# Side-chain substitutions in a minibinder against the ARID2 domain

The target was the ARID domain of human AT-rich interactive domain-containing protein 2 (ARID2): RRKGLAFLDELRQFHHSRGSPFKKIPAVGGKELDLHGLYTRVTTLGGFAKVSEKNQWGEIVEEFNFPRSCSNAAFALKQYYLRYLEKYEKVHH

The starting design was a helical minibinder of 91 residues: QLPNLLEMSPEAREEYMRRSVDRIQAADRAGDADAVIAVAREAVEVFRTYAGVGGPIADFARNLGELLLNMAADYLPDEEVRESERFIRSN

The two are predicted to dock like this:
């Protein structure tokens, strides 16, 4: 039952302890990407590997701040997950 | 030598983006800061070039520039990151 701020603190600590700290929350559409929401959605669907195997990135992109006509949104969202969340998922899920 | 997004098929645009991500990831693994910076600056310049076109091409370019900027933020001067983010946010 983590709130977004508590999740972000834990995620930063995780990356710091691994030697891969991140300075900034990535911005999409001029707003910070909801990393907690993204993690929650992907893990609910079975995790990064399952979502990728089933080609579901396009289905979840609508919940994140991409324009409707943005043809590369699914690819970008997958890259953000890989960069910030996938290793965390492997340890905690 | 920026890509001409107007003359590219949707598939060619996607391939350009994939190649750009591959390039920046390879540069990062190699510790090649100059190459990381060059890929990110190219992507931001693509968006600067196509922002005024609007529509799906501008949306594609914005997303591309934003992704690569986010991937390279630790290598770029802070002022350049902030200015690039302001441009992306405003367009």
């Amino acid at each position: 039952r983590r709130k977004g701020l508590a999740f972000l603190d834990e995620l930063r600590q995780f990356h710091h302890s691994r030697g891969s700290p991140f300075k900034k929350i990535p911005a999409v559409g001029g707003k910070e990407l909801d990393l907690h929401g993204l993690y929650t959605r992907v893990t609910t669907l079975g995790g990064f590997a399952k979502v990728s195997e089933k080609n579901q990135w396009g289905e979840i992109v609508e919940e994140f701040n991409f324009p409707r006509s943005c043809s590369n949104a699914a690819f970008a969202l997958k890259q953000y997950y890989l960069r910030y969340l996938e290793k965390y998922e492997k340890v905690h899920h | 030598q920026l890509p001409n997004l107007l003359e590219m098929s949707p598939e060619a645009r996607e391939e350009y983006m994939r190649r750009s991500v591959d390039r920046i990831q390879a540069a990062d693994r190699a510790g090649d800061a100059d190459a990381v910076i060059a890929v990110a600056r190219e992507a931001v310049e693509v968006f600067r070039t196509y922002a005024g076109v609007g529509g799906p091409i501008a949306d594609f370019a914005r997303n591309l520039g934003e992704l690569l900027l986010n991937m390279a933020a630790d290598y770029l001067p802070d002022e350049e990151v902030r200015e690039s983010e302001r441009f992306i946010r405003s367009n």

The site combined helix and loop. The target's helices presented Phe75, Ala76, Gln79, Tyr80, Leu82, Arg83 and Tyr84, while its loops contributed Pro21 through Gly30 and Ser69 through Asn72. The binder met this surface mainly with helix 3, assisted by helices 1 and 4.

Every structure and outcome here reflects a computed view of the interface, and none was measured. Each variant was made from, and compared with, the current lead, initially the starting design.

## 1. Val21 to Ala

Changing Val21 to Ala in binder helix 1 was computed to be favorable. Valine had rested on target Phe75, whereas alanine touched both Phe75 and Gln79. The binder shifted, so that its Gln25 hydrogen-bonded to target Gln79 and reached Leu82, while its Phe60 left target Asn72. The smaller side chain probably let the helix settle differently. This variant became the current lead.

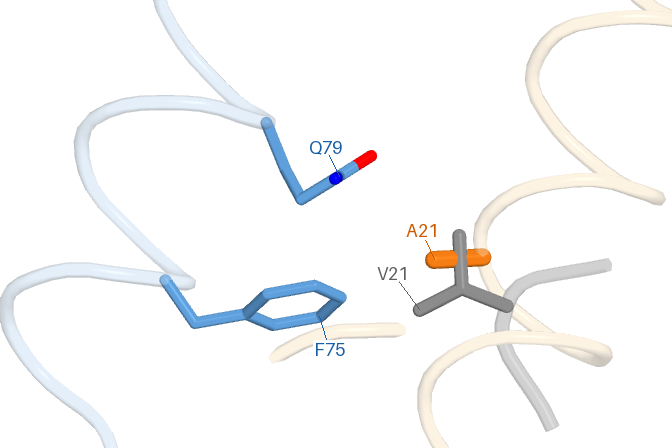
Val21 to Ala, with the old side chain in gray, the new one in orange, and target Phe75 and Gln79 in blue. In every panel, a dashed line is a polar contact in that particular model; the text counts only contacts that most of the models share.

## 2. Met17 to Ile

The calculation disfavored Met17 to Ile, also in helix 1, and the lead was unchanged. Flexible methionine had spanned target Asn72 and Phe75, but the shorter, branched isoleucine reached only Phe75. Binder Arg18 and Ala21 also lost contact with that ring, suggesting a poorer fit around it in this setting.

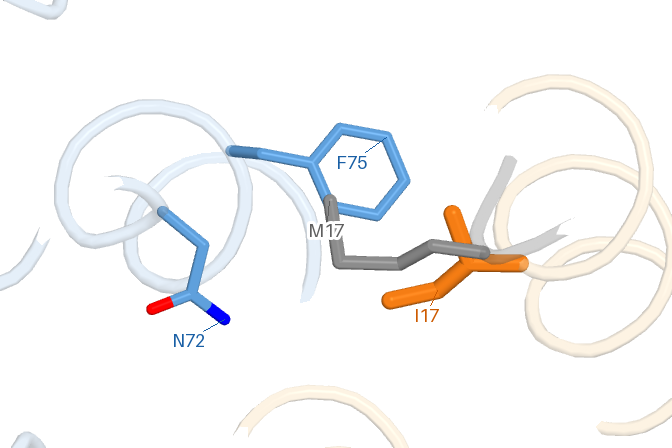
Met17 to Ile beside target Asn72 and Phe75.

## 3. Gln25 to Phe, Met71 to Leu, Glu85 to Asp

Together, Gln25 to Phe, Met71 to Leu and Glu85 to Asp were favored by the calculation and carried forward. In helix 1, Phe25 gave up hydrogen bonds to target Gln79 and lay across Gln79, Leu82 and Arg83. In helix 3, Leu71 kept methionine's contacts with target Gln79 and Tyr80, and packed against Arg83 in place of a backbone hydrogen bond. In helix 4, Asp85 only grazed target Lys24, losing glutamate's salt bridge.

Glutamine and arginine have nonpolar stems, and covering them may have outweighed the lost polar contacts, although no single substitution could be credited.

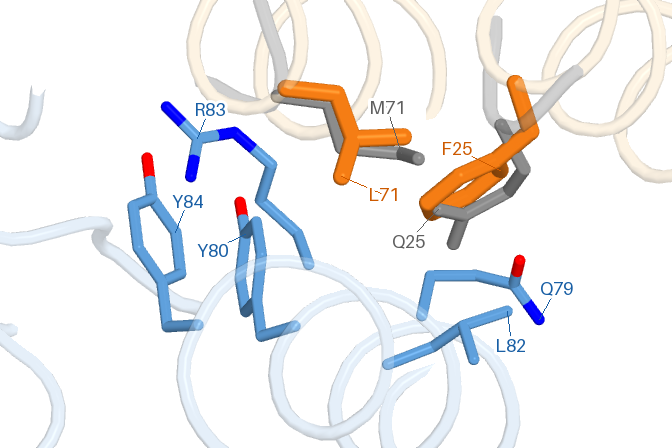
Met71 to Leu and Gln25 to Phe with target Gln79, Tyr80, Leu82, Arg83 and Tyr84.

## 4. Asp85 to Glu

Returning Asp85 to Glu was computed to be roughly neutral, so the lead kept aspartate. The longer side chain restored the salt bridge to target Lys24. Such pairs often add little at a protein surface, where water competes for both charges. The result suggested that the preceding gain had come from position 25, position 71 or both.

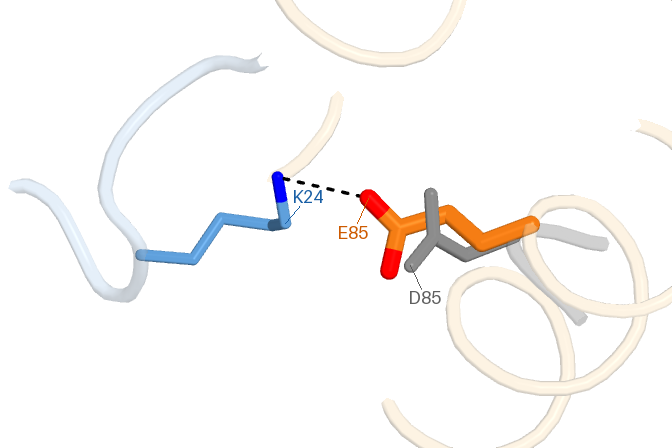
Asp85 to Glu next to target Lys24.

## 5. Ala21 to His, Asp85 to Glu

Pairing Ala21 to His with Asp85 to Glu was computed to be unfavorable, and neither was kept. Histidine retained alanine's contacts with target Phe75 and Gln79 and added a hydrogen bond to Gln79, while Glu85 again paired with target Lys24. However, binder Phe25 came away from target Leu82 and Arg83. Since Glu85 alone had been neutral, bulk at position 21 was the likelier cause.

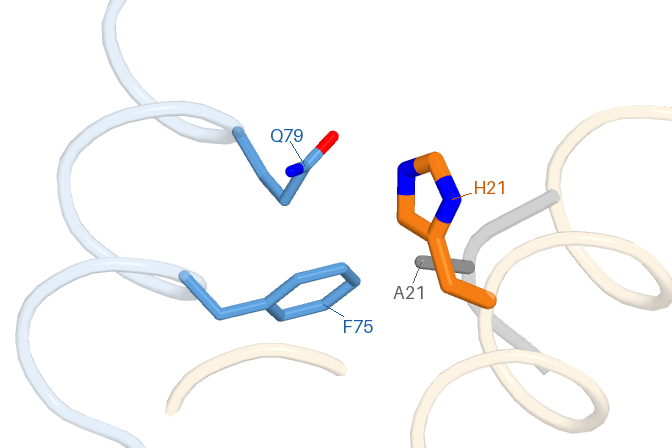
Ala21 to His against target Phe75 and Gln79.

## 6. Met17 to Ile, Asn63 to Asp

The calculation slightly favored Met17 to Ile combined with Asn63 to Asp, making this the current lead. Here isoleucine preserved methionine's contacts with target Asn72 and Phe75. In helix 3, Asn63 had bonded to the backbone of target Ser69; aspartate instead bonded to the backbone of Ser71 and Asn72 and nestled against Cys70 and Asn72. A carboxylate suits a loop's backbone NH groups, which may explain the small gain, but Asp63 was not tested alone.

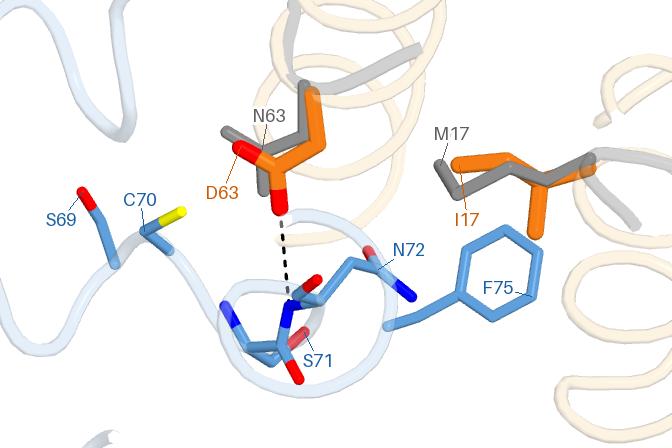
Asn63 to Asp and Met17 to Ile with target Ser69 through Asn72 and Phe75.

## 7. Glu66 to Leu, Asn70 to Val, Ala73 to Tyr

The helix 3 substitutions Glu66 to Leu, Asn70 to Val and Ala73 to Tyr were strongly disfavored by the calculation and dropped. In the lead, Glu66 hydrogen-bonded to the backbone of target Gly29 and Gly30, Asn70 bonded to target Lys24, and Ala73 sat against that lysine. The variant could not be placed reliably, so its contacts were unknown. Lost polar groups or crowding by tyrosine could have been responsible.

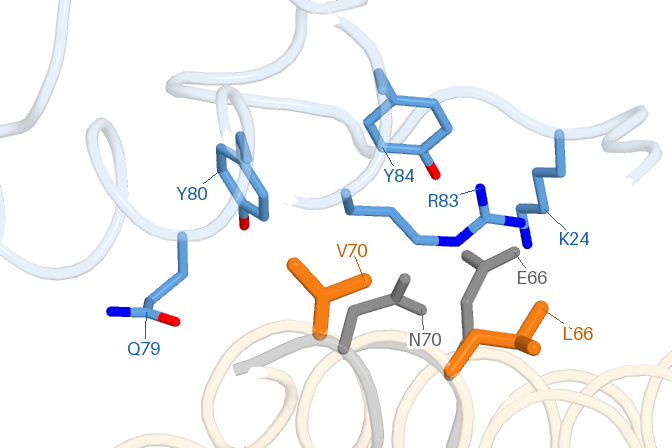
Asn70 to Val and Glu66 to Leu, with the old binder overlaid on the new pose, near target Lys24, Gln79, Tyr80, Arg83 and Tyr84.

## 8. Ile17 to Met, Ile24 to Tyr, Asp63 to Asn

Combining Ile17 to Met, Ile24 to Tyr and Asp63 to Asn made little computed difference, and the lead stood. Met17 touched the same residues as isoleucine, and Asn63 returned to the backbone of target Ser69. In helix 1, where Ile24 had lacked a consistent partner, tyrosine leaned on target Arg83 and hydrogen-bonded to it. This may have offset a small cost from the reversions.

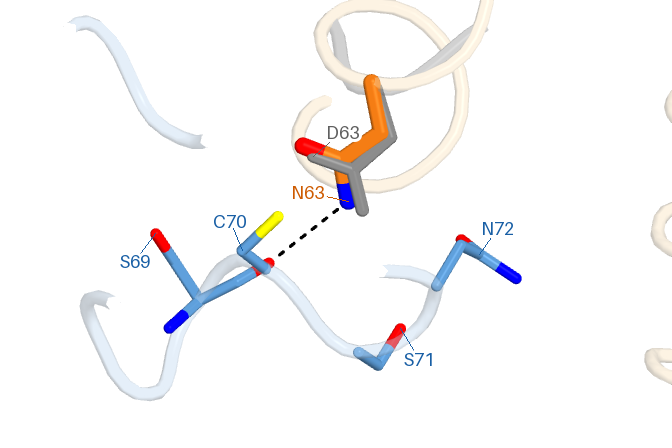
Asp63 to Asn beside target Ser69, Cys70, Ser71 and Asn72.

## 9. Asn70 to Arg

Asn70 to Arg was computed to be highly unfavorable and was not retained. Asparagine had fitted against target Pro26 and Tyr80 while hydrogen-bonding to Lys24. Arginine stayed on Tyr80, but lost Pro26 and put a positive charge near the lysine. Repulsion and extra length probably both mattered, and new salt bridges from binder Asp63 and Glu66 to target Arg68 did not compensate.

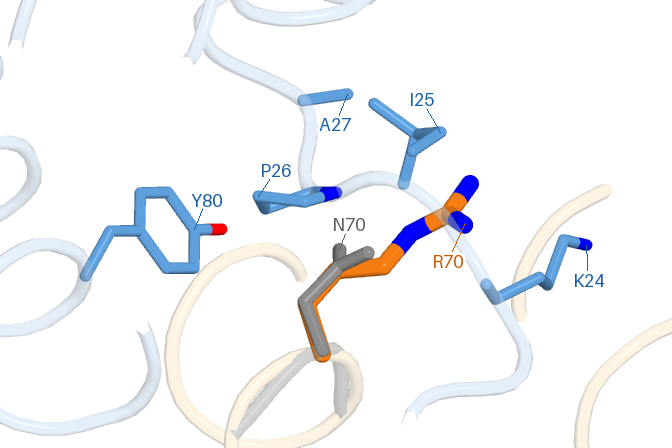
Asn70 to Arg among target Lys24, Ile25, Pro26, Ala27 and Tyr80.

## 10. Asp78 to Trp

The calculation was largely indifferent to Asp78 to Trp in helix 4, so aspartate remained. A salt bridge to target Lys23 gave way to packing against Lys24. Either the interactions were of similar value or this position contributed little.

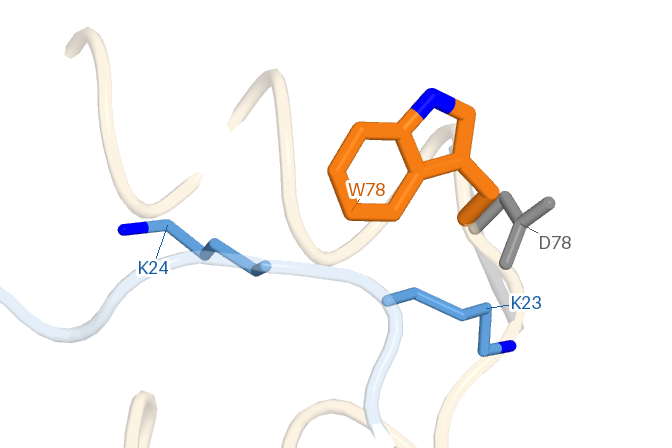
Asp78 to Trp near target Lys23 and Lys24.

## 11. Asp28 to Glu, Asn70 to Ala, Leu71 to Met

A variant carrying Asp28 to Glu, Asn70 to Ala and Leu71 to Met was heavily disfavored by the calculation and set aside. In helix 1, Glu28 formed a salt bridge to target Arg83 that the lead's aspartate lacked. Ala70 still touched target Pro26 and Tyr80 but lost the bond to Lys24, and Met71 held target Arg83 while leaving Gln79 and Tyr80. The result fitted a need for Asn70, though the other substitutions may have shared the blame.

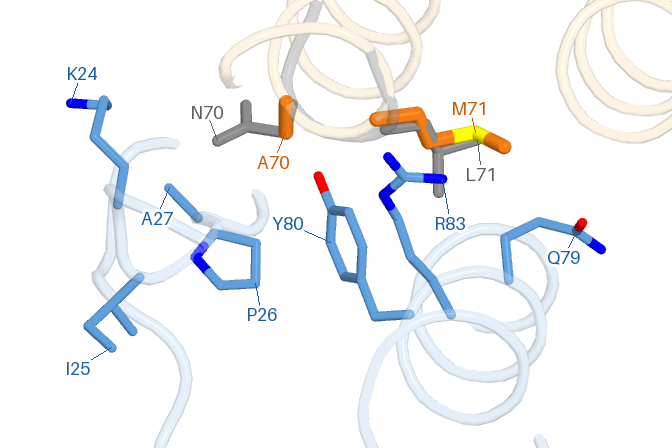
Asn70 to Ala and Leu71 to Met with target Lys24 through Ala27, Gln79, Tyr80 and Arg83.

## 12. Glu66 to Trp, Asp78 to Tyr

Glu66 to Trp with Asp78 to Tyr was computed to be very unfavorable, leaving the lead in place. Trp66 lay against target Ala27 and Gly30 without glutamate's hydrogen bonds to the loop backbone. Tyr78 lost the salt bridge to target Lys23 and found no lasting replacement. Because position 78 had tolerated tryptophan, suspicion fell mainly on the loss of Glu66.

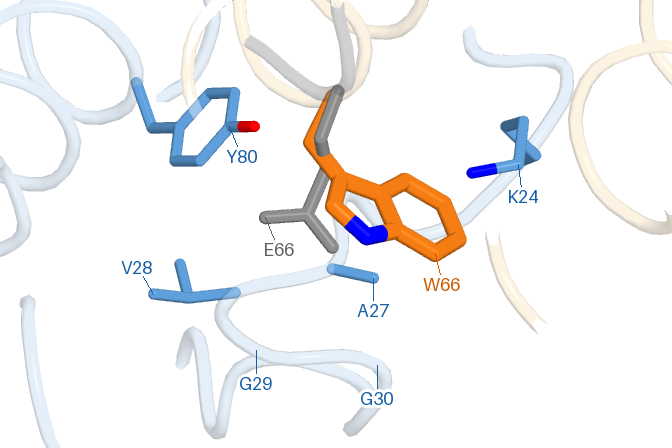
Glu66 to Trp with target Lys24, Ala27 through Gly30 and Tyr80.

## 13. Phe25 to Leu, Asp63 to Asn, Asp85 to Glu

The calculation disfavored the combination of Phe25 to Leu, Asp63 to Asn and Asp85 to Glu, and none was adopted. Leu25 covered target Leu82 and Arg83 but missed Gln79. Asn63 exchanged bonds to the backbone of target Ser71 and Asn72 for bonding at Ser69, while Glu85 maintained a salt bridge to target Lys24. Binder Ile17 also left target Asn72 and Phe75, so reduced helix 1 packing and altered loop bonding may both have contributed.

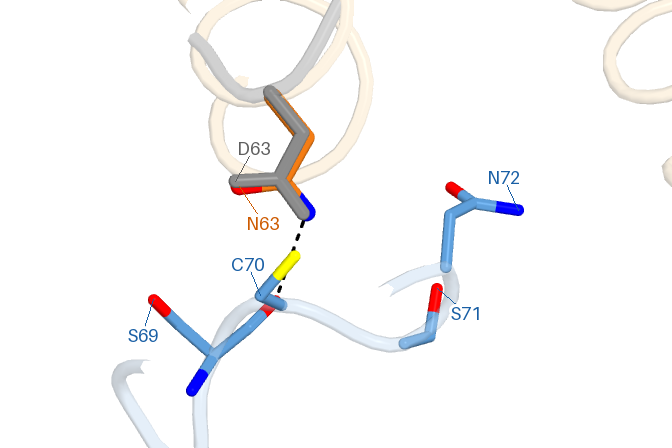
Asp63 to Asn alongside the target loop from Ser69 to Asn72.

## 14. Asp85 to Gln

Asp85 to Gln was computed to be slightly unfavorable and was not kept. In the current lead, unlike in variant 3, Asp85 formed a salt bridge with target Lys24. Neutral glutamine lost it and merely brushed target Ala27, suggesting a modest benefit from negative charge here.

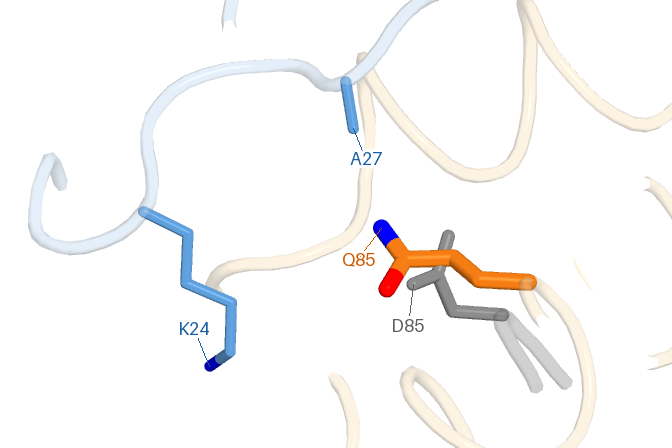
Asp85 to Gln with target Lys24 and Ala27.

## The final design and what the target wants

The best design overall was variant 6: QLPNLLEMSPEAREEYIRRSADRIFAADRAGDADAVIAVAREAVEVFRTYAGVGGPIADFARDLGELLLNLAADYLPDEEVRESDRFIRSN

It carried Ile17, Ala21, Phe25, Asp63, Leu71 and Asp85. The calculation strongly favored it over the start and predicted its interface with confidence.

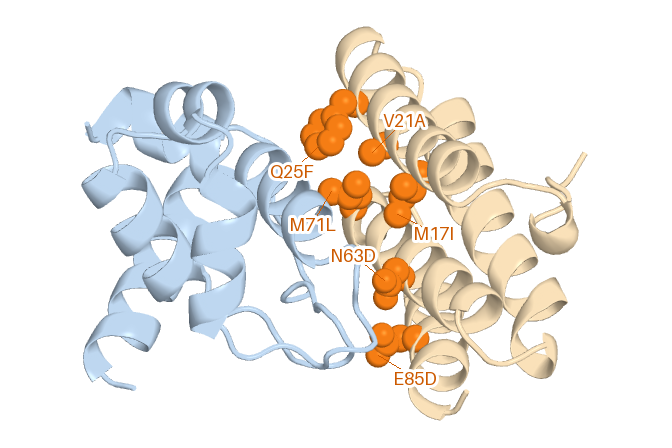
The final complex, with the target in pale blue, the binder in pale orange and side chains that differ from the start as orange spheres.

Against the target's helical surface, the predictions favored close nonpolar packing. Binder Ala21 offered a small side chain beside target Phe75 and Gln79, while binder Phe25, Leu67 and Leu71 covered the face from target Phe75 to Arg83. Position 17 accepted methionine or isoleucine, depending on its surroundings.

At the target's loops, the predictions favored well-placed polar groups. The strongest cases were binder Asn70 beside target Lys24 and binder Glu66 at the backbone of target Gly29 and Gly30, although Glu66 was never changed alone. Acidic residues at binder positions 63 and 85 appeared to help modestly, and position 78 tolerated tryptophan.

The calculations argued against bulk at binder position 21, positive charge at 70, and nonpolar replacements at 66 and 70. An added hydrogen bond or salt bridge did not guarantee a better prediction, especially when contacts elsewhere were lost.